The target was the chemotaxis protein CheYIII from Alphaproteobacteria: MSQGSFERIRVLIVEDNAHMSSILRTILQGFGVRSVIETRDAADAFELMRNANPDLALVDYMLGDVDGLEFTRLIRTASDSPNKYLPIVMVSGHTDRSKVLEAINAGVNEYLAKPVRPVDLYNRLVTLIEKPRRFVKTPGYFGPDRRRRQDPRYSGPMRRISDKDGEKS

The starting binder was a nanobody, numbered here sequentially along its chain: QVQLVESGGGMVQPGGSLRLSCAASGFTFSDYIMSWVRRAPGKGPEWVSYISKRGSMKLYADSVKGRFTISRDNAKNTLYLQMNSLKPEDTALYYCARYARGSGGFDYWGQGTQVTVSS

Predicted complex (target, then binder):
Amino acid sequence: MSQGSFERIRVLIVEDNAHMSSILRTILQGFGVRSVIETRDAADAFELMRNANPDLALVDYMLGDVDGLEFTRLIRTASDSPNKYLPIVMVSGHTDRSKVLEAINAGVNEYLAKPVRPVDLYNRLVTLIEKPRRFVKTPGYFGPDRRRRQDPRYSGPMRRISDKDGEKS
Amino acid sequence: QVQLVESGGGMVQPGGSLRLSCAASGFTFSDYIMSWVRRAPGKGPEWVSYISKRGSMKLYADSVKGRFTISRDNAKNTLYLQMNSLKPEDTALYYCARYARGSGGFDYWGQGTQVTVSS
Repeated sequence: MSQGSFERIRVLIVEDNAHMSSILRTILQGFGVRSVIETRDAADAFELMRNANPDLALVDYMLGDVDGLEFTRLIRTASDSPNKYLPIVMVSGHTDRSKVLEAINAGVNEYLAKPVRPVDLYNRLVTLIEKPRRFVKTPGYFGPDRRRRQDPRYSGPMRRISDKDGEKS
Repeated sequence: QVQLVESGGGMVQPGGSLRLSCAASGFTFSDYIMSWVRRAPGKGPEWVSYISKRGSMKLYADSVKGRFTISRDNAKNTLYLQMNSLKPEDTALYYCARYARGSGGFDYWGQGTQVTVSS
């Protein structure tokens, strides 16, 4: 990452808790990020992605009705997604392996445990910017390469239900 | 066994309205994002709308925004699509689809209900 590089990065925060959103914004501003867009609603986040074209998103796992995994999957797989390649850092109070694996399988780029320490968020942003993962598409998955955790091939059984539908999955 | 059964399709004139229903069974309906997908003659599937588990988030394809309203009744395990100001290009087989929690994409579909909009 070049010096001063965070100043030009546009960050979308998707977080329904105003206090947590403020903490994240304050940390990002401390890194020199000048463009921080906050939203509490997944539908509004989709529209903001179209209009503001953010470079990455910090997405809370607990978004009330739509959780962060579901939001990520919609971004990756919806035919009308504003940016299927959007870099996503999931922010979560869950630290157990099964929850982290679920996030990876939904297509997040990075995972960040709460409580959020500035150094940990910084390192995740550096990773996204300097070491971007290429995206892969397999049956039932579209997202960053995840080869260390799971076979990228999608389970075949669920494909049968969509035989009437030639669209991806 | 997961089952999704659509109903409410039919023939209607341009400018008309229809309300589609989808009865869900064999799973905990309120745990899933649900969707409507349509397939017009000679075309591939087109996503129409998503609705979140409790209904607080609703997303629409640009082609139907402002005219269609997705809703759900979790007590009745039923998904709905209110279609207003119908156009000939809305003619399609409409499917109720369950959004997969593990892998993304749709894992179960109904048989579909036909909507035909013609003068």

The site combined target helix residues (A42, A43, F46, E70, R73, L74) with loop residues (D65, V66, A78, D80). The binder's CDR2 supplied most of the starting contacts, while its CDR3 reached target R73. All structures and changes in binding came from computation, not experiment. Each trial made swaps in the best binder so far, called the reference.

In trial 1, with K53->E/G104->L, the binder was expected to bind less tightly. Its K53, in CDR2, had formed a salt bridge with target E70 and a backbone hydrogen bond to target D65, while G104 in CDR3 had grazed target R73. The variant could not be placed reliably, but a glutamate facing those acids was plausibly repelled.

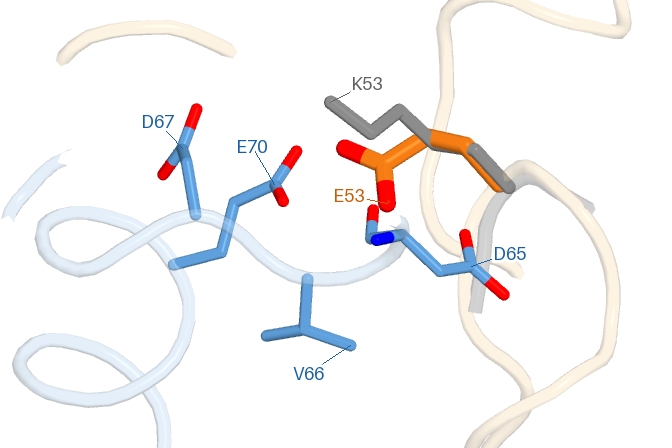
K53->E overlaid on the reference pose, with the old side chain gray, the new one orange and target D65, V66, D67 and E70 blue. These views use one predicted model apiece and draw its polar contacts as dashes; the text counts only contacts that most of the models share.

In trial 2, the predicted effect of M57->L/R101->P on binding was a reduction. Binder M57 had rested against target A42, A43 and V66, and binder R101 had made a backbone hydrogen bond to target R73. Proline restricts the backbone and may have distorted CDR3, although the new contacts were uncertain.

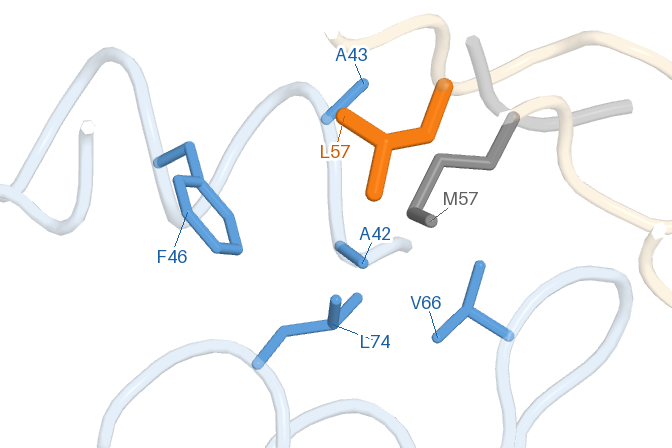
M57->L beside target A42, A43, F46 and V66.

In trial 3, the Y50->P/S56->T variant's computed affinity sank far below the reference. Binder Y50 had leaned on target L74 and A78, and binder S56 had hydrogen-bonded to target D65. No dependable pose emerged. Losing the aromatic ring, straining the backbone or crowding the aspartate could each have contributed.

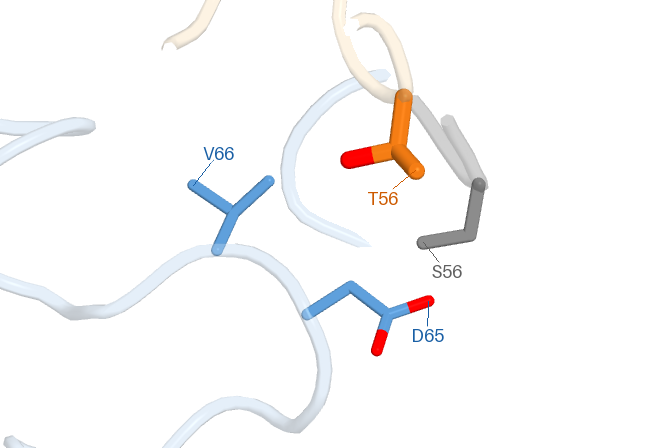
S56->T beside target D65 and V66.

In trial 4, the R54->N/D107->N change was predicted to hurt binding badly. Binder R54 had lain against target D65 and made a backbone hydrogen bond to it, whereas D107 in CDR3 had no lasting target contact. With the variant's placement unresolved, the contacts did not explain so large a loss.

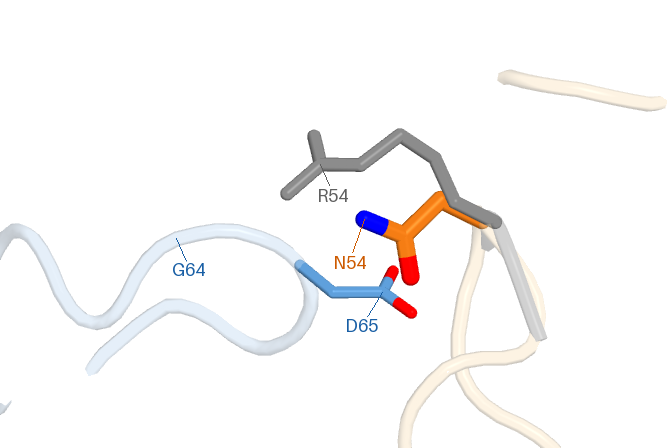
R54->N overlaid on the reference pose, near target G64 and D65.

In trial 5, D31->Y/D107->K was modelled as a major setback. Neither the CDR1 aspartate nor the CDR3 aspartate had steadily touched the target, and the variant had no trustworthy pose. An indirect effect on loop shape was possible, but the contacts offered no explanation.

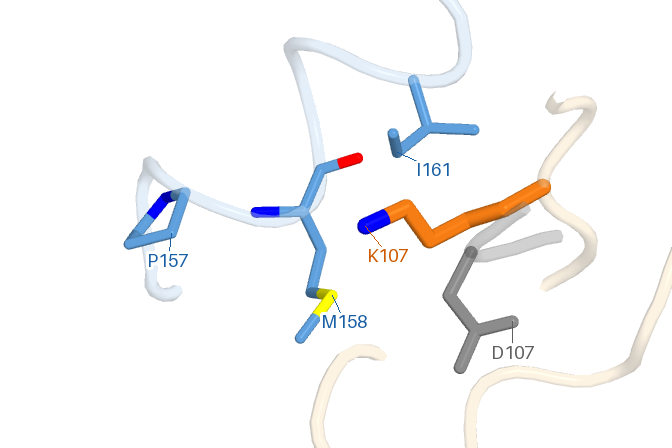
D107->K overlaid on the reference pose, with target P157, M158 and I161.

In trial 6, with S52->A/L59->Y, the binder was expected to bind far less tightly. Its S52 had hydrogen-bonded to target D65, and its L59 had nestled against target A43 and F46. Alanine removed the hydroxyl, and tyrosine may have been too bulky for that patch, though no reliable model was available to check either idea.

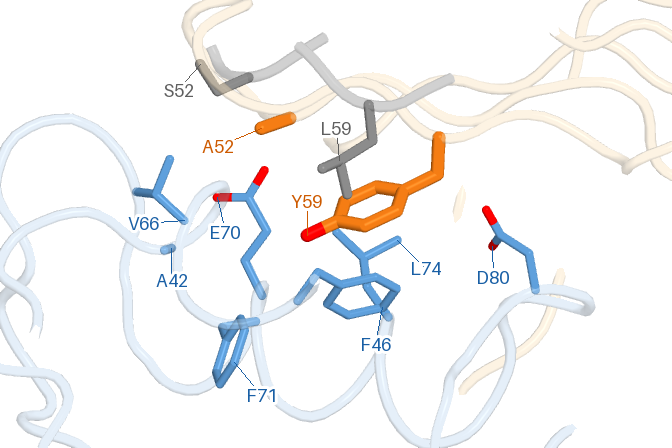
S52->A/L59->Y with target F46, V66, E70 and L74.

In trial 7, the computed effect of R54->S/M57->L on binding was an improvement. Binder S54 kept the backbone hydrogen bond to target D65 and added a side-chain bond. Binder L57 met target A43 and F46, where methionine had met A42, A43 and V66. Elsewhere, binder L59 gained contact with target D80, and binder S56 lost its backbone bond to target D65. Either the added bond or leucine's fit against the aromatic ring could have helped, and the result cast suspicion on the proline in trial 2. This variant became the reference.

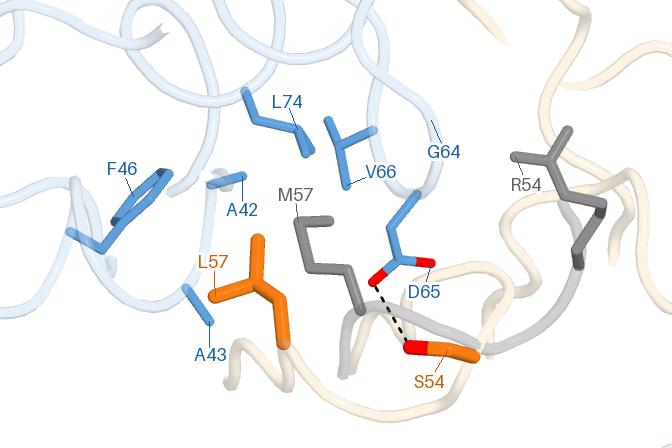
R54->S/M57->L with target A43, F46, D65 and V66.

In trial 8, the I33->S/Y99->R/S103->K variant's predicted affinity rose above the reference. In CDR1, I33 had pressed against target V66 and E70, whereas S33 hydrogen-bonded to E70. In CDR3, R99 gave up tyrosine's contact with target R73 and only brushed target E70 and L74, while K103 grazed target R73 without serine's backbone bond. The pose shifted: binder Y50 now touched and hydrogen-bonded to target E70, and binder L57 reached target V66. Binder K53 lost its salt bridge, and framework W47 left target S79. Hydroxyl partners may have suited the target glutamate, but no swap could be credited alone. All three were carried forward.

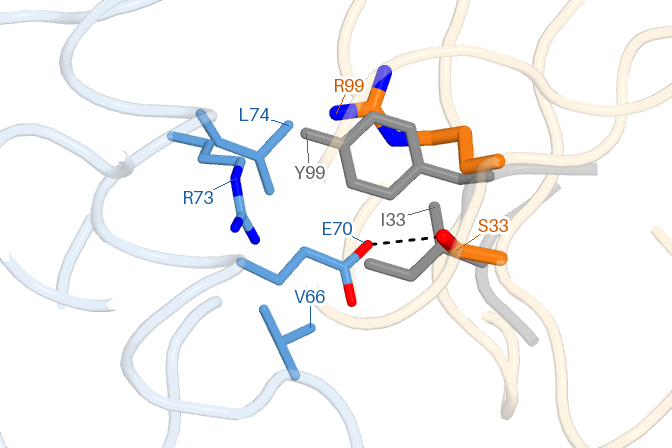
I33->S/Y99->R with target V66, E70, R73 and L74.

In trial 9, the S33->F/R99->S/G104->H change was predicted to hurt binding severely. Phenylalanine could not replace binder S33's hydrogen bond to target E70, and serine at 99 removed a positive charge near that acid. Histidine added bulk where binder G104 had skimmed target R73. These remained possible causes, since the new arrangement was uncertain.

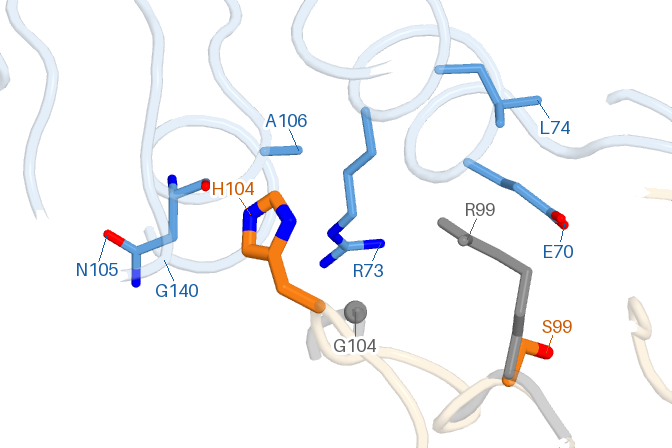
R99->S/G104->H overlaid on the reference pose, with target E70, R73 and L74.

In trial 10, S52->W/L59->Y/G104->Y was computed to be a large setback. Binder S52 had bonded to target D65, binder L59 had sat against target F46, L74 and D80, and binder G104 had lightly touched target R73. No clear pose resulted, but the aromatic rings may have needed more room than these positions offered.

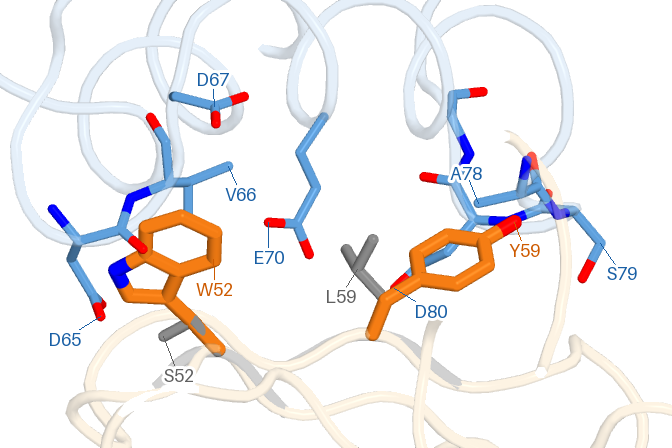
S52->W/L59->Y overlaid on the reference pose, with target D65, E70, A78 and D80.

In trial 11, with Y50->P/G102->I, the binder was expected to bind much less tightly. Its Y50 had paired a hydrogen bond to target E70 with nonpolar contact to target L74, and its G102 had made a backbone bond to target R73. The variant's contacts were unresolved, but proline lacked both hydroxyl and aromatic ring, and isoleucine may have stiffened CDR3.

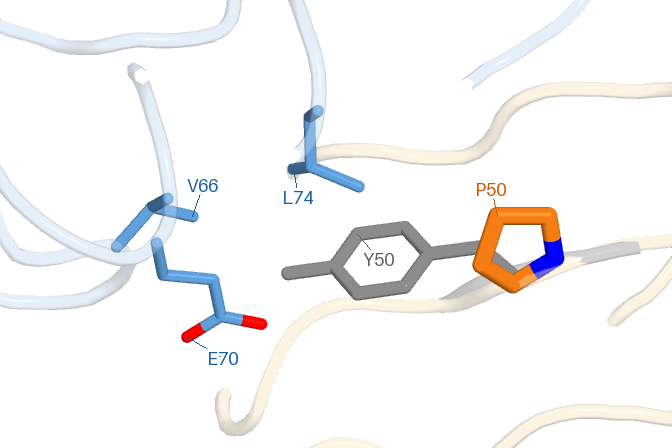
Y50->P overlaid on the reference pose, with target V66, E70 and L74.

In trial 12, the modelled effect of Y50->N/S54->T/G102->D on binding was a steep reduction. Asparagine was perhaps too short to span target E70 and L74 as tyrosine had. Threonine added a methyl group beside target D65, and aspartate replaced the flexible glycine at target R73. Without a credible pose, these effects could not be separated.

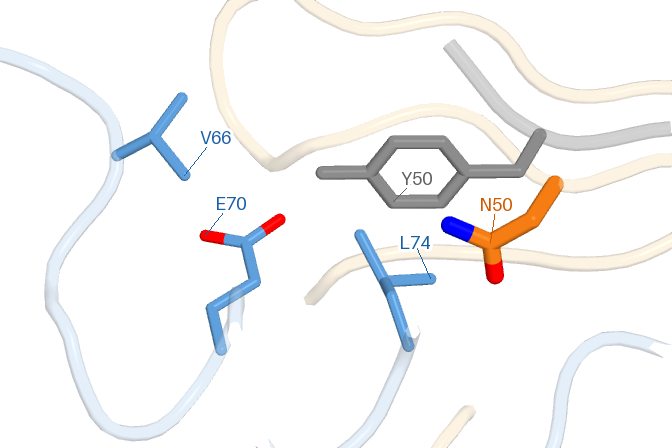
Y50->N beside target V66, E70 and L74.

In trial 13, the Y50->N/R99->K variant's predicted affinity fell far below the reference. Its placement was again doubtful. Lysine preserved the charge of binder R99, which had only brushed target E70 and L74, so losing tyrosine's closer contacts with those residues seemed the likelier cause.

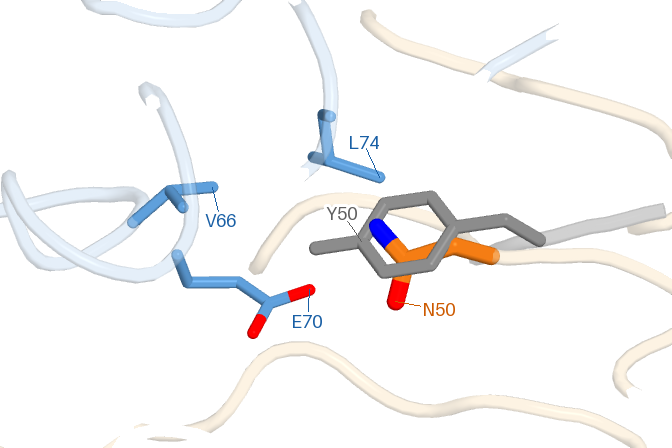
Y50->N with target residues V66, E70 and L74.

In trial 14, the S33->A/S54->R change was predicted to help binding. Binder A33 gave up the hydrogen bond to target E70. The restored R54 lay against target D65, keeping the backbone bond but not serine's side-chain bond. As the pose shifted, binder G55 and S56 gained backbone bonds to target D65, and S56 settled against it. In the resulting model, binder R99 formed a salt bridge with target E70. A closer wrap around the aspartate may have outweighed the lost bonds. Both swaps entered the reference.

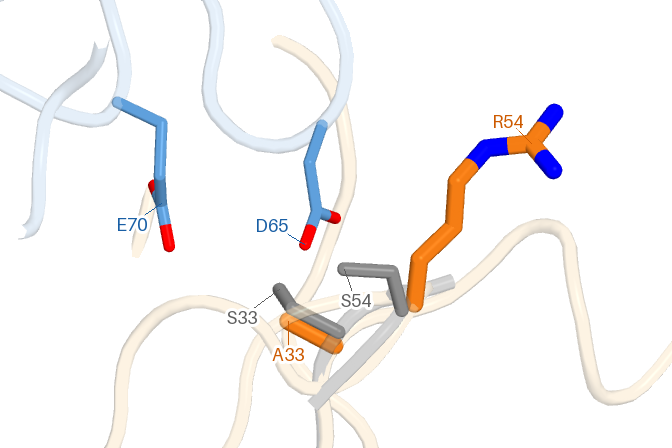
S33->A/S54->R with target D65 and E70.

In trial 15, Y50->L/R99->N/G102->Y was modelled as a severe setback. Leucine lacked the hydroxyl, and asparagine the charge, with which binder Y50 and R99 had engaged target E70. Tyrosine at 102 may also have disturbed the backbone bond to target R73. No reliable pose showed which mattered most.

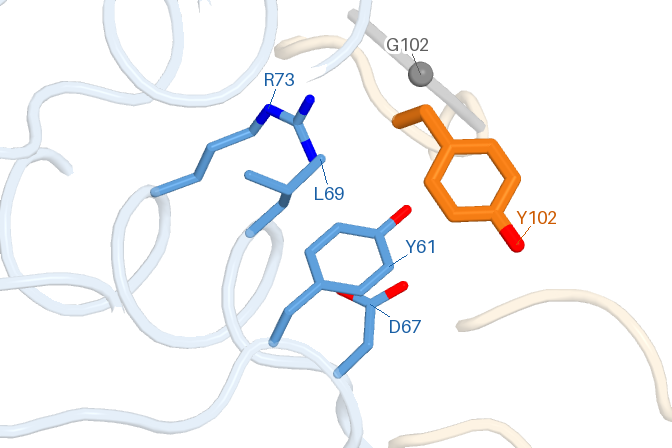
G102->Y overlaid on the reference pose, with target Y61, D67, L69 and R73.

In trial 16, with L59->M/K103->Y, the binder was expected to bind less tightly. Its M59 kept leucine's contacts with target F46, L74 and D80 and added target A78, while its Y103, like lysine, only skimmed target R73. The pose shifted, but the contacts did not explain the loss. Touching more residues had not guaranteed a better prediction.

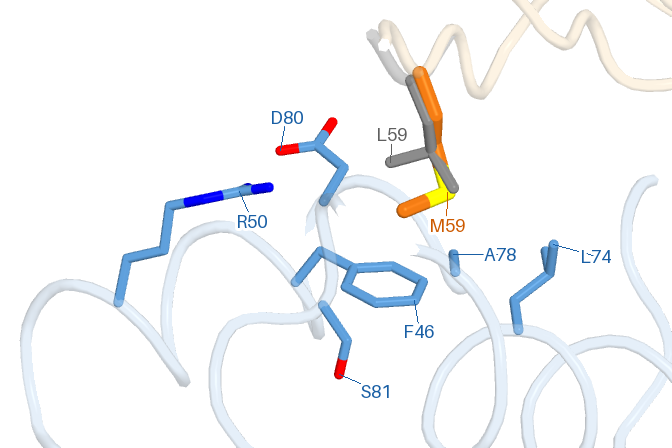
L59->M among target F46, L74, A78 and D80.

In trial 17, the computed effect of Y50->W/K53->E/G102->V on binding was a large reduction. Tryptophan was aromatic but lacked the hydroxyl that had bonded to target E70. Glutamate put a negative charge where lysine had touched target D65, and valine replaced the glycine bonded to target R73. Any of these could have mattered, as the variant's position remained uncertain.

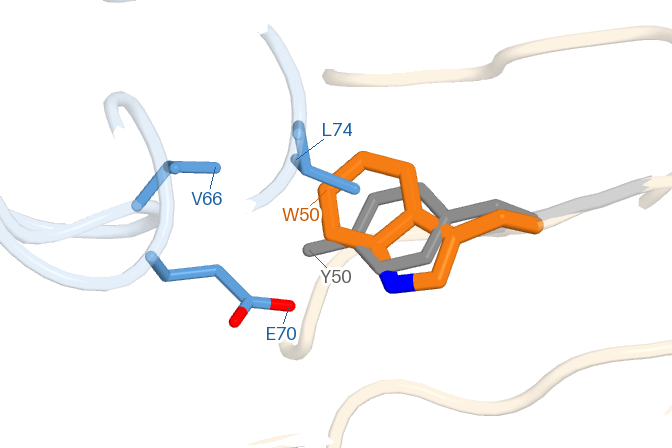
Y50->W overlaid on the reference pose, with target V66, E70 and L74.

The best design overall was the variant from trial 14: QVQLVESGGGMVQPGGSLRLSCAASGFTFSDYAMSWVRRAPGKGPEWVSYISKRGSLKLYADSVKGRFTISRDNAKNTLYLQMNSLKPEDTALYYCARRARGKGGFDYWGQGTQVTVSS

It differed from the start by I33->A/M57->L/Y99->R/S103->K and was predicted to bind far better, with moderate confidence in its modelled interface.

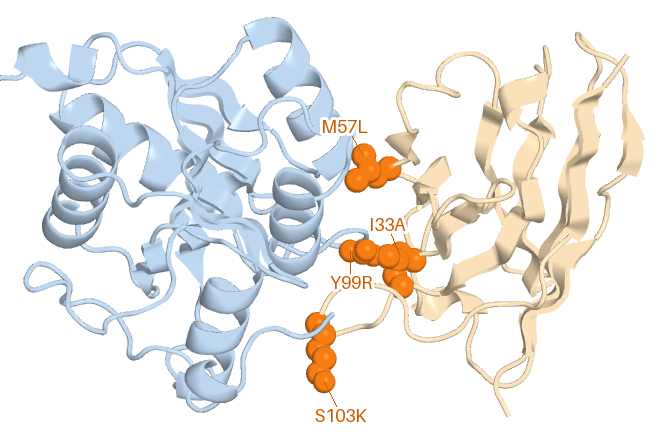
The whole final complex, with the target pale blue, the binder pale orange and side chains differing from the start as orange spheres.

Taken together, the predictions favored a CDR2 that cradled target D65, using backbone hydrogen bonds from binder residues 53 to 56 and the small hydroxyl side chains of S52 and S56. Beside this polar anchor, they favored leucines at binder positions 57 and 59, covering the nonpolar patch around target F46, V66 and L74. Target E70 was best served by binder Y50's hydroxyl and R99's positive charge, with a small residue at binder position 33. Glycine at binder position 102 supplied a backbone bond to target R73.

The predictions disfavored variants that replaced binder Y50, S52, G102 or D107, put glutamate at 53 near the target's acids, introduced proline at 101, or added bulk at 33, 59 or 104. Because the swaps always came in groups, these preferences were inferences about combinations. The most often repeated was to keep the tyrosine at binder position 50.